# Tuning a nanobody against an RTX toxin-activating acyltransferase

The starting design was a 113-residue nanobody directed at an RTX toxin-activating lysine-acyltransferase from Azospirillaceae. Every structure and binding outcome described here was computed, and none was measured.

Target sequence: MPGRPQLTLAGALGEVVWLMMQSPGHRHLFLADLEWLVMPAMMLGQFRTFRSGDQIAGLALWAIVSEEVEKRLTAGVIRLAPAEWKSGDRLWLVELVAPFGGVDAMIEDLKTTVFHDKTFKIRLTGADGRSVVTDVAGAGTGD

Starting nanobody: DVQLQASGGGSVQAGGSLRLSCVASQNVSDFDILGWYRQVPGSQRERVALIKDGKTYYAGSVEGRFTISRDNAKNSIYLQMNNLKPEDSAVYYCRADFFTVYWGQGTQVTVSS

Computed backbone of the complex, before any changes:
Amino acid sequence: MPGRPQLTLAGALGEVVWLMMQSPGHRHLFLADLEWLVMPAMMLGQFRTFRSGDQIAGLALWAIVSEEVEKRLTAGVIRLAPAEWKSGDRLWLVELVAPFGGVDAMIEDLKTTVFHDKTFKIRLTGADGRSVVTDVAGAGTGD
Amino acid sequence: DVQLQASGGGSVQAGGSLRLSCVASQNVSDFDILGWYRQVPGSQRERVALIKDGKTYYAGSVEGRFTISRDNAKNSIYLQMNNLKPEDSAVYYCRADFFTVYWGQGTQVTVSS
């Protein structure tokens, strides 16, 4: 079967879709929405899946954007063109899918591995219900 | 699917050395992150050492004493642990990432005073 290395990526896509179906915020997306929200990151390898036992439990997607794209993300525009997912050097954690909890643990893991030596931006919702763009430093930036 | 088999744990007196090994079921050069973590009962698993983009990173508590390395020919990653201290006692887990985070089953290290 000539698709074994590609099967790992295709298998990950299948698990991602299943995970998003469990998420109230994602389950009503159209298949066409995957084209701009999920597929660019996955094709670039700019994602990580997390497991609880044998089952996917979390997904992180990130983009590495230009200053111009960063301004739009900061202003609250969340849709990126496929080419914009890797358009510069500004790191953004764009999507976290964790329908079973564990968002903080996922962020901490990324800070110690993928983003170990980097600062990244994330949009977080505060206790007052307002979202804020926050800089987060990887664990190795202040070692 | 990816499998990691860790070994090399055991009991040693403080000041001693151990070398942990982890054999992967596929070429270790295919992974973008390789690492060793440790866990004591009741605590979260913590990073000990990491290889990312050809660079190595260490927890402050082990820097200068521990060395992570890999051997592509043997599909293995190693953790050389020198000048061991009782606080290094833990179950040690190897890790490899290829889109998904993969873990080994763990190997116990016990350092007695």

Residues are numbered sequentially along each chain, without an antibody numbering scheme. All mutations were in the nanobody.

In the starting model, CDR3 lay along the target strand running from Phe47 to Arg51. The nanobody's Asp97 and CDR1 Asp32 formed salt bridges with target Arg48, while its Arg95 paired with Asp109 on a target helix. Nanobody residues Ile33, Leu50, Lys52 and Tyr57 covered the target loop containing Thr113, Val114 and His116. This design served as the first lead.

## 1. Asp97Trp

Asp97Trp appeared detrimental to predicted binding. The CDR3 aspartate had rested against target Arg48 and paired with its charge, whereas the variant could not be placed reliably on the target. Tryptophan can stack against arginine, but that apparently did not make up for the lost charge and added bulk. The starting design remained the lead.

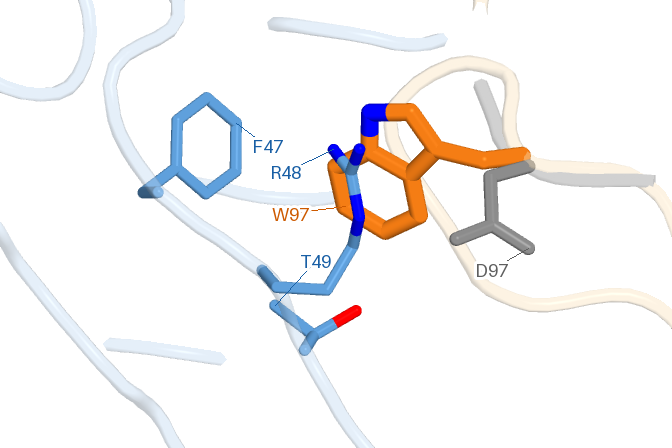
Asp97Trp overlaid on the lead's pose near target Phe47, Arg48 and Thr49, with the old side chain gray, the new one orange and target residues blue. These views use one predicted model apiece and draw its polar contacts as dashes; the description keeps to bonds found in a majority of the models.

## 2. Tyr57Gln, Asp97Trp and Phe99Met

The nanobody was altered by Tyr57Gln, Asp97Trp and Phe99Met, and its predicted grip loosened. Tyr57 had touched target His116, and Phe99 had lain against target Gly45 and Phe47. No dependable pose emerged. Asp97Trp had already hurt by itself, so this said little about the other two mutations, and none was kept.

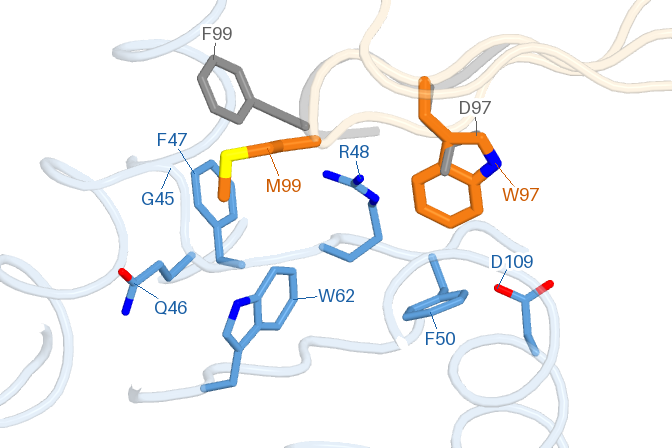
Phe99Met and Asp97Trp overlaid on the lead's pose near target Gly45, Phe47, Arg48 and Phe50.

## 3. Tyr57Leu

The Tyr57Leu variant was predicted to bind more strongly. Leucine kept this CDR2 position in contact with target His116, suggesting that a compact hydrophobic side chain was sufficient. Nearby, the nanobody's Lys52 lost its salt bridge to target Asp117, but also its unfavorable proximity to target Lys118. These contacts did not clearly explain the gain. The variant became the current lead.

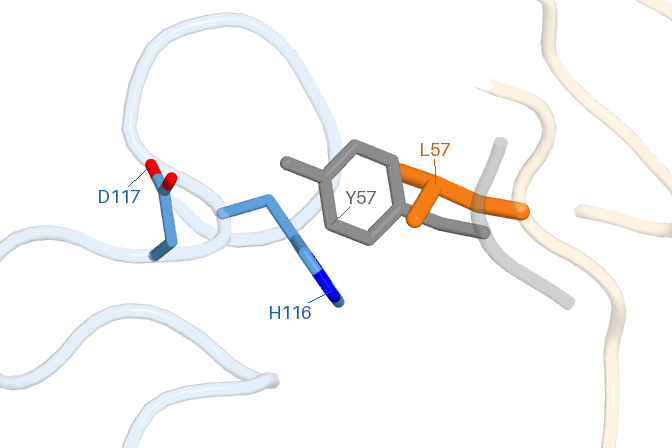
Tyr57Leu beside target His116 and Asp117.

## 4. Leu57Phe, Arg95Trp and Phe98Tyr

Together, Leu57Phe, Arg95Trp and Phe98Tyr appeared highly detrimental to predicted binding. They put a ring back beside target His116, removed the charge paired with target Asp109, and added a hydroxyl to a CDR3 residue that had only grazed target Arg4 and Pro5. The binding mode became uncertain. The lost salt bridge was a plausible cause, but was not isolated here. The lead was unchanged.

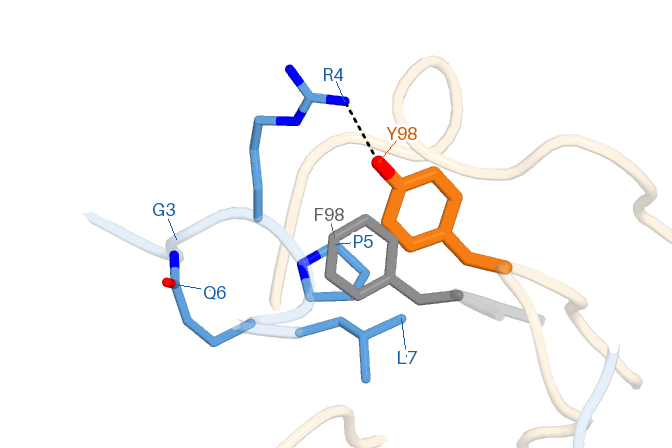
Phe98Tyr near target Arg4, Pro5 and Leu7.

## 5. Gln26Ser, Asp30Gln and Phe98Leu

With Gln26Ser, Asp30Gln and Phe98Leu, the modelled grip stayed about as it was. CDR1 position 26 made no consistent target contact before or after. Gln30 gave up the aspartate's salt bridge to target Arg4, and Leu98 lost the phenylalanine's faint contact with target Arg4 and Pro5. This edge of the interface seemed forgiving, although opposing effects could have cancelled. The mutations were not carried forward.

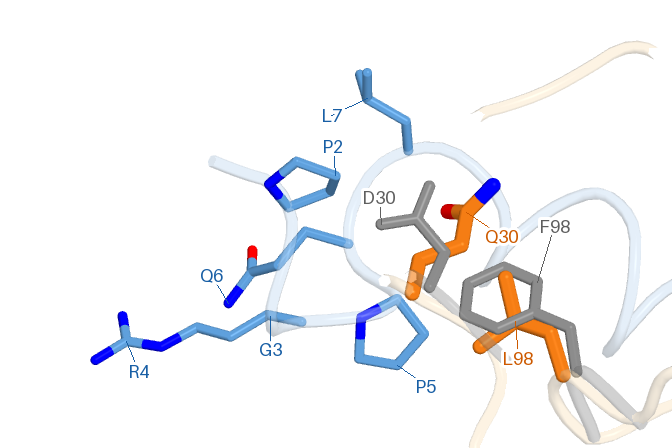
Asp30Gln and Phe98Leu by the target segment from Pro2 to Leu7.

## 6. Leu57Ala, Arg95Gln and Phe98Leu

The variant carrying Leu57Ala, Arg95Gln and Phe98Leu was expected to bind much less strongly, and it had no trustworthy pose. Alanine offered little surface to target His116, and neutral glutamine could not form a salt bridge with target Asp109. Since Phe98Leu had just been tolerated in another combination, the other two mutations were likelier causes. The current lead stayed.

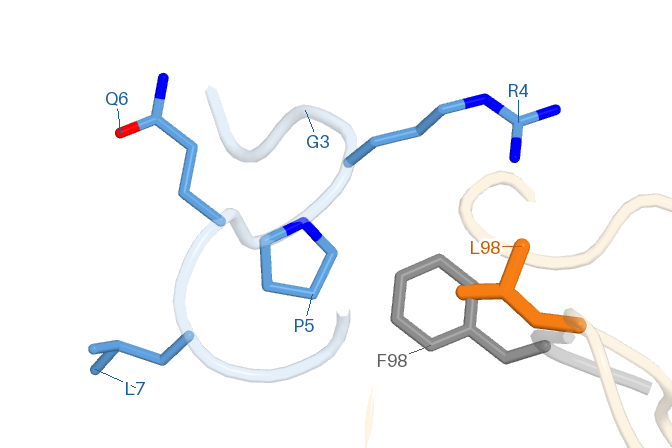
Phe98Leu near target Arg4, Pro5 and Leu7.

## 7. Ile33Trp

Ile33Trp appeared strongly detrimental to computed binding. The CDR1 isoleucine had nestled against target Thr113 and Val114, but with tryptophan the model found no convincing placement. The large indole ring may not have fitted among the side chains surrounding it in this lead. The mutation was set aside.

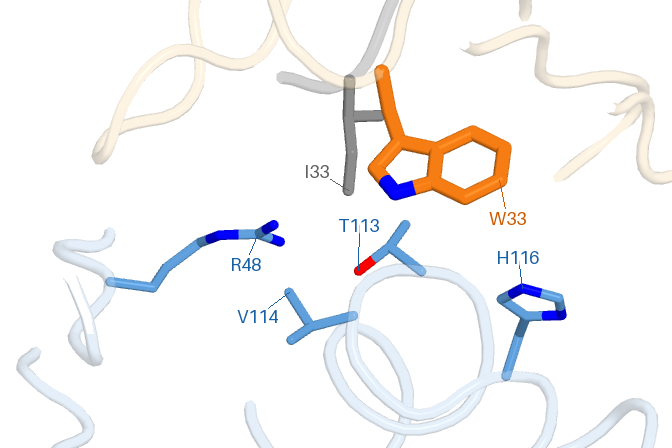
Ile33Trp near target Arg48, Thr113, Val114 and His116.

## 8. Ile33Tyr and Leu57Met

Introducing Ile33Tyr and Leu57Met greatly loosened the predicted grip. Both replaced branched hydrophobic residues facing the target loop from Thr113 to His116, and the complex could no longer be modelled reliably. Crowding by another ring at position 33 would fit the previous trial, though methionine could have contributed. Neither was kept.

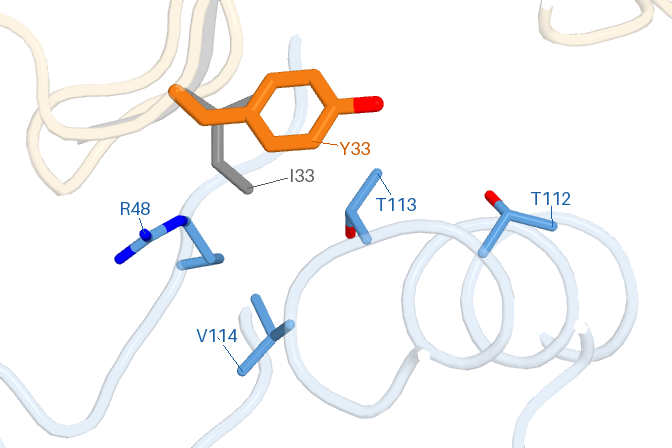
Ile33Tyr near target Arg48, Thr112, Thr113 and Val114.

## 9. Arg95Trp

The Arg95Trp variant was predicted to bind far less strongly. Arginine had reached from the base of CDR3 to target Asp109, and replacing it alone was enough to leave the pose undefined. Together with the setback involving glutamine, this suggested that the acidic helix needed a positive partner. The mutation could also have accounted for trial 4. Arg95 stayed in the lead.

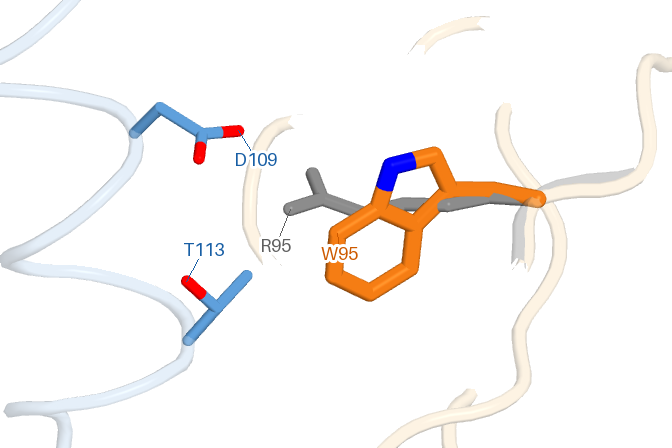
Arg95Trp overlaid on the lead's pose near target Asp109 and Thr113.

## 10. Leu57Ile and Phe98Leu

Leu57Ile with Phe98Leu appeared beneficial to predicted binding. Isoleucine maintained the contact with target His116, while Leu98 settled against target Arg4 and Pro5, which phenylalanine had only brushed. The nanobody's Asp30 lost its salt bridge to target Arg4, again suggesting that this pair was dispensable. A closer fit may have helped, but neither mutation could be credited separately. Both entered the current lead.

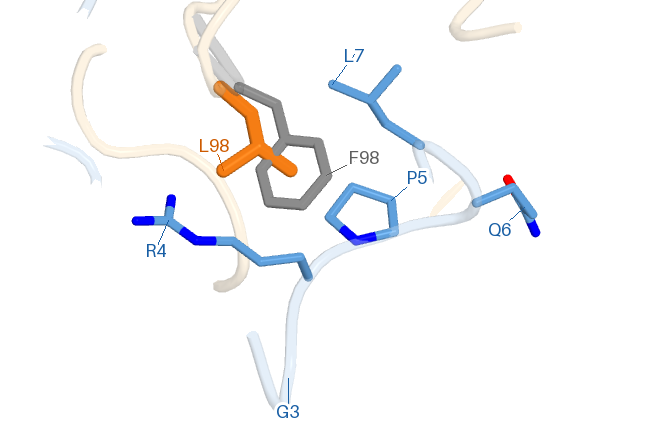
Phe98Leu alongside the target segment from Gly3 to Leu7.

## 11. Lys52Leu, Arg95Leu and Leu98Arg

The nanobody was altered by Lys52Leu, Arg95Leu and Leu98Arg, and its computed grip weakened sharply. In the current lead, Lys52 touched target Thr113 and Val114 and again paired with target Asp117. The mutations removed that charge and the partner of target Asp109, and placed a positive charge near target Arg4. Any of these could have caused the unresolved pose. The lead was retained.

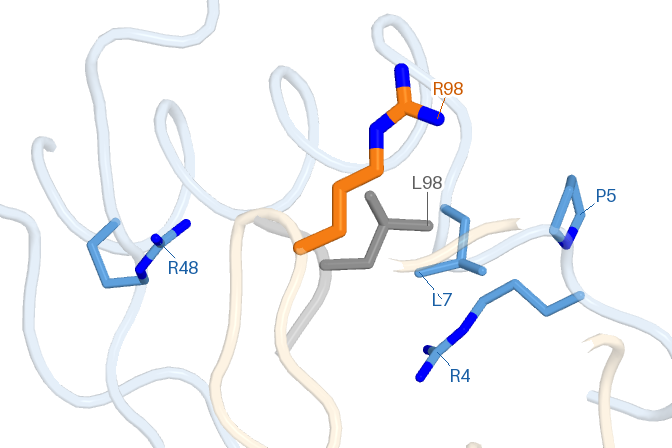
Leu98Arg near target Arg4, Pro5, Leu7 and Arg48.

## 12. Ile33Ser, Asp97Thr and Thr100Lys

The Ile33Ser, Asp97Thr and Thr100Lys variant was expected to bind much more weakly, with no credible placement. Serine reduced the hydrophobic surface facing target Thr113 and Val114, and threonine removed a charge paired with target Arg48. Lysine replaced a CDR3 residue that had hydrogen-bonded to target Thr49 and touched target Arg51, possibly introducing repulsion. Their effects could not be separated, and all were dropped.

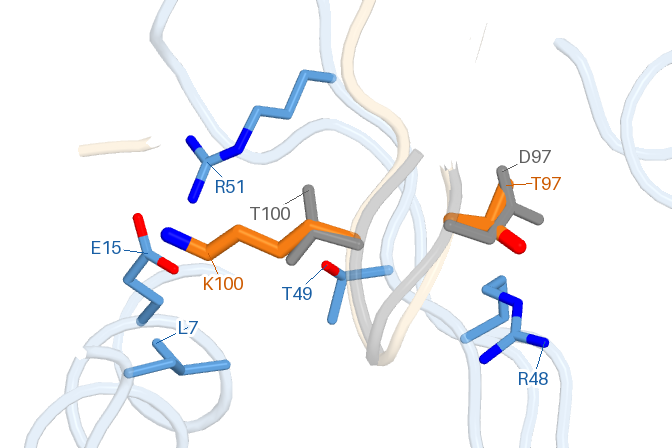
Thr100Lys and Asp97Thr overlaid on the lead's pose near target Arg48, Thr49 and Arg51.

## 13. Phe99Tyr

Phe99Tyr appeared largely inconsequential for predicted binding. The ring stayed against target Phe47 but exchanged target Leu7 and Gly45 for Leu9. The backbone hydrogen bond to target Thr49 persisted, with additional hydrogen bonding to that residue. Meanwhile, the nanobody's Gln26, Asp30 and Leu98 lost touch with target Pro5. Gains and losses may have balanced, and the lead kept phenylalanine.

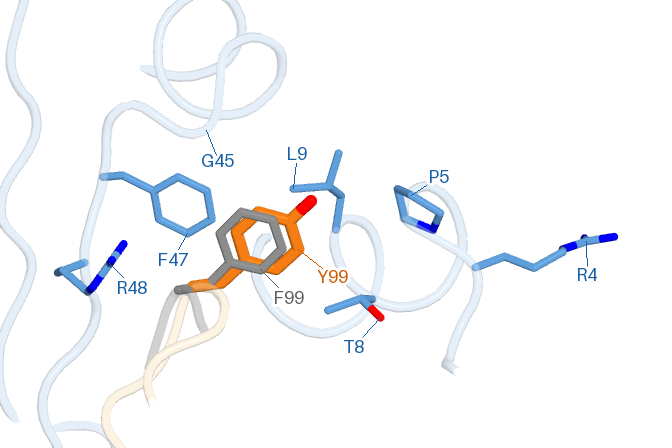
Phe99Tyr near target Pro5, Leu9, Gly45 and Phe47.

## 14. Ile57Met

Ile57Met loosened the modelled grip. Methionine still touched target His116, and the only contact lost lay elsewhere, between the nanobody's Asp30 and target Pro5. The contacts therefore offered little explanation, although a flexible chain may have fitted less snugly than a branched one. Ile57 stayed.

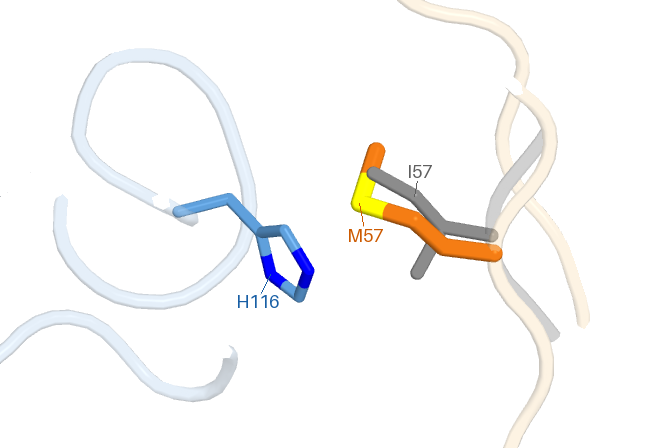
Ile57Met beside target His116.

## 15. Ile33Trp, Leu50Asn and Phe99Tyr

The variant combining Ile33Trp, Leu50Asn and Phe99Tyr was predicted to bind more strongly. Trp33 covered target Thr113 and Val114 and extended to His116. In CDR2, Asn50 only skimmed target Thr112 and Thr113, where leucine had pressed against Thr113. Tyr99 preserved the phenylalanine's contacts.

The nanobody's surrounding residues also adjusted. Framework Tyr37 gained a hydrogen bond to target Thr112, and framework Arg47 leaned on that threonine while losing its hydrogen bond to target His116. Lys52 withdrew from target Thr113 and Val114, and Arg95 came close to the like-charged target Arg48.

Tryptophan had been very unfavorable in trial 7, so its surroundings seemed to matter. Asn50 may have left room for the ring, but positions 57, 98 and 99 also differed from that trial. All three mutations joined the current lead.

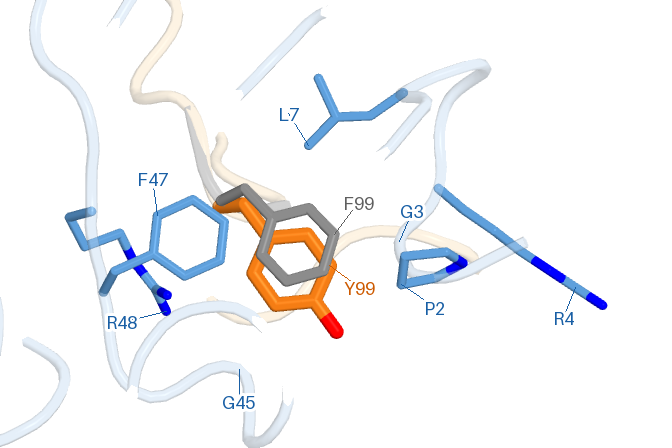
Phe99Tyr near target Leu7, Gly45, Phe47 and Arg48.

## 16. Phe31Val and Leu98Pro

Phe31Val with Leu98Pro appeared severely detrimental to predicted binding. CDR1 Phe31 had only grazed target Pro5, while Leu98 had rested against target Arg4 and Pro5. The variant had no well-defined pose. Proline may have distorted CDR3 just before its pairing with the target strand, or the smaller valine may have destabilized CDR1. Neither was adopted.

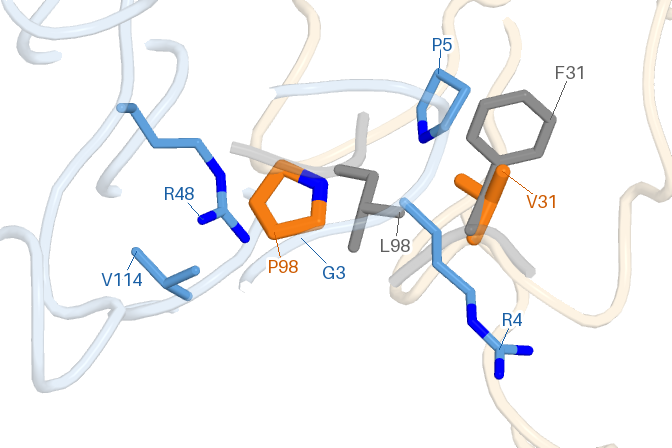
Leu98Pro and Phe31Val overlaid on the lead's pose near target Arg4, Pro5, Arg48 and Val114.

## The resulting design

The best design came from trial 15 and differed from the start by Ile33Trp, Leu50Asn, Tyr57Ile, Phe98Leu and Phe99Tyr. It was predicted to bind far better than the starting nanobody, although confidence in its interface was only moderate.

Final nanobody: DVQLQASGGGSVQAGGSLRLSCVASQNVSDFDWLGWYRQVPGSQRERVANIKDGKTIYAGSVEGRFTISRDNAKNSIYLQMNNLKPEDSAVYYCRADLYTVYWGQGTQVTVSS

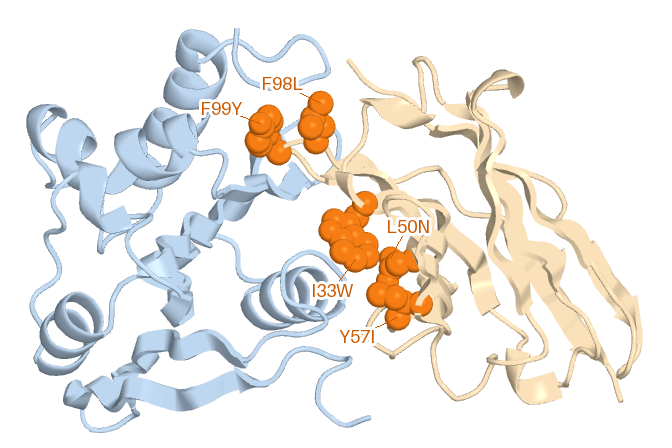
The whole final complex, with the target pale blue, the nanobody pale orange and side chains differing from the start shown as orange spheres.

## What this target wants

The predictions favored complementary charges at the center of the interface: Arg95 facing target Asp109, and Asp97, accompanied by Asp32, facing target Arg48. Every variant that replaced Arg95 or Asp97 fared worse. They also favored CDR3 pairing its backbone with target Thr49 through residues 99 and 101, with phenylalanine or tyrosine at 99 against target Phe47.

On the target loop from Thr113 to His116, the models preferred hydrophobic cover. Leucine or isoleucine suited nanobody position 57. Position 33 accepted isoleucine, or tryptophan in a setting that included Asn50. Near target Arg4 and Pro5, Leu98 fitted well, while the salt bridge from the nanobody's Asp30 seemed optional.

The predictions argued against removing the central charges, using methionine at 57, or enlarging position 33 without adjusting its neighbors. Proline at 98 and positive charges at 98 or 100 also looked risky, though these were tested only in combinations.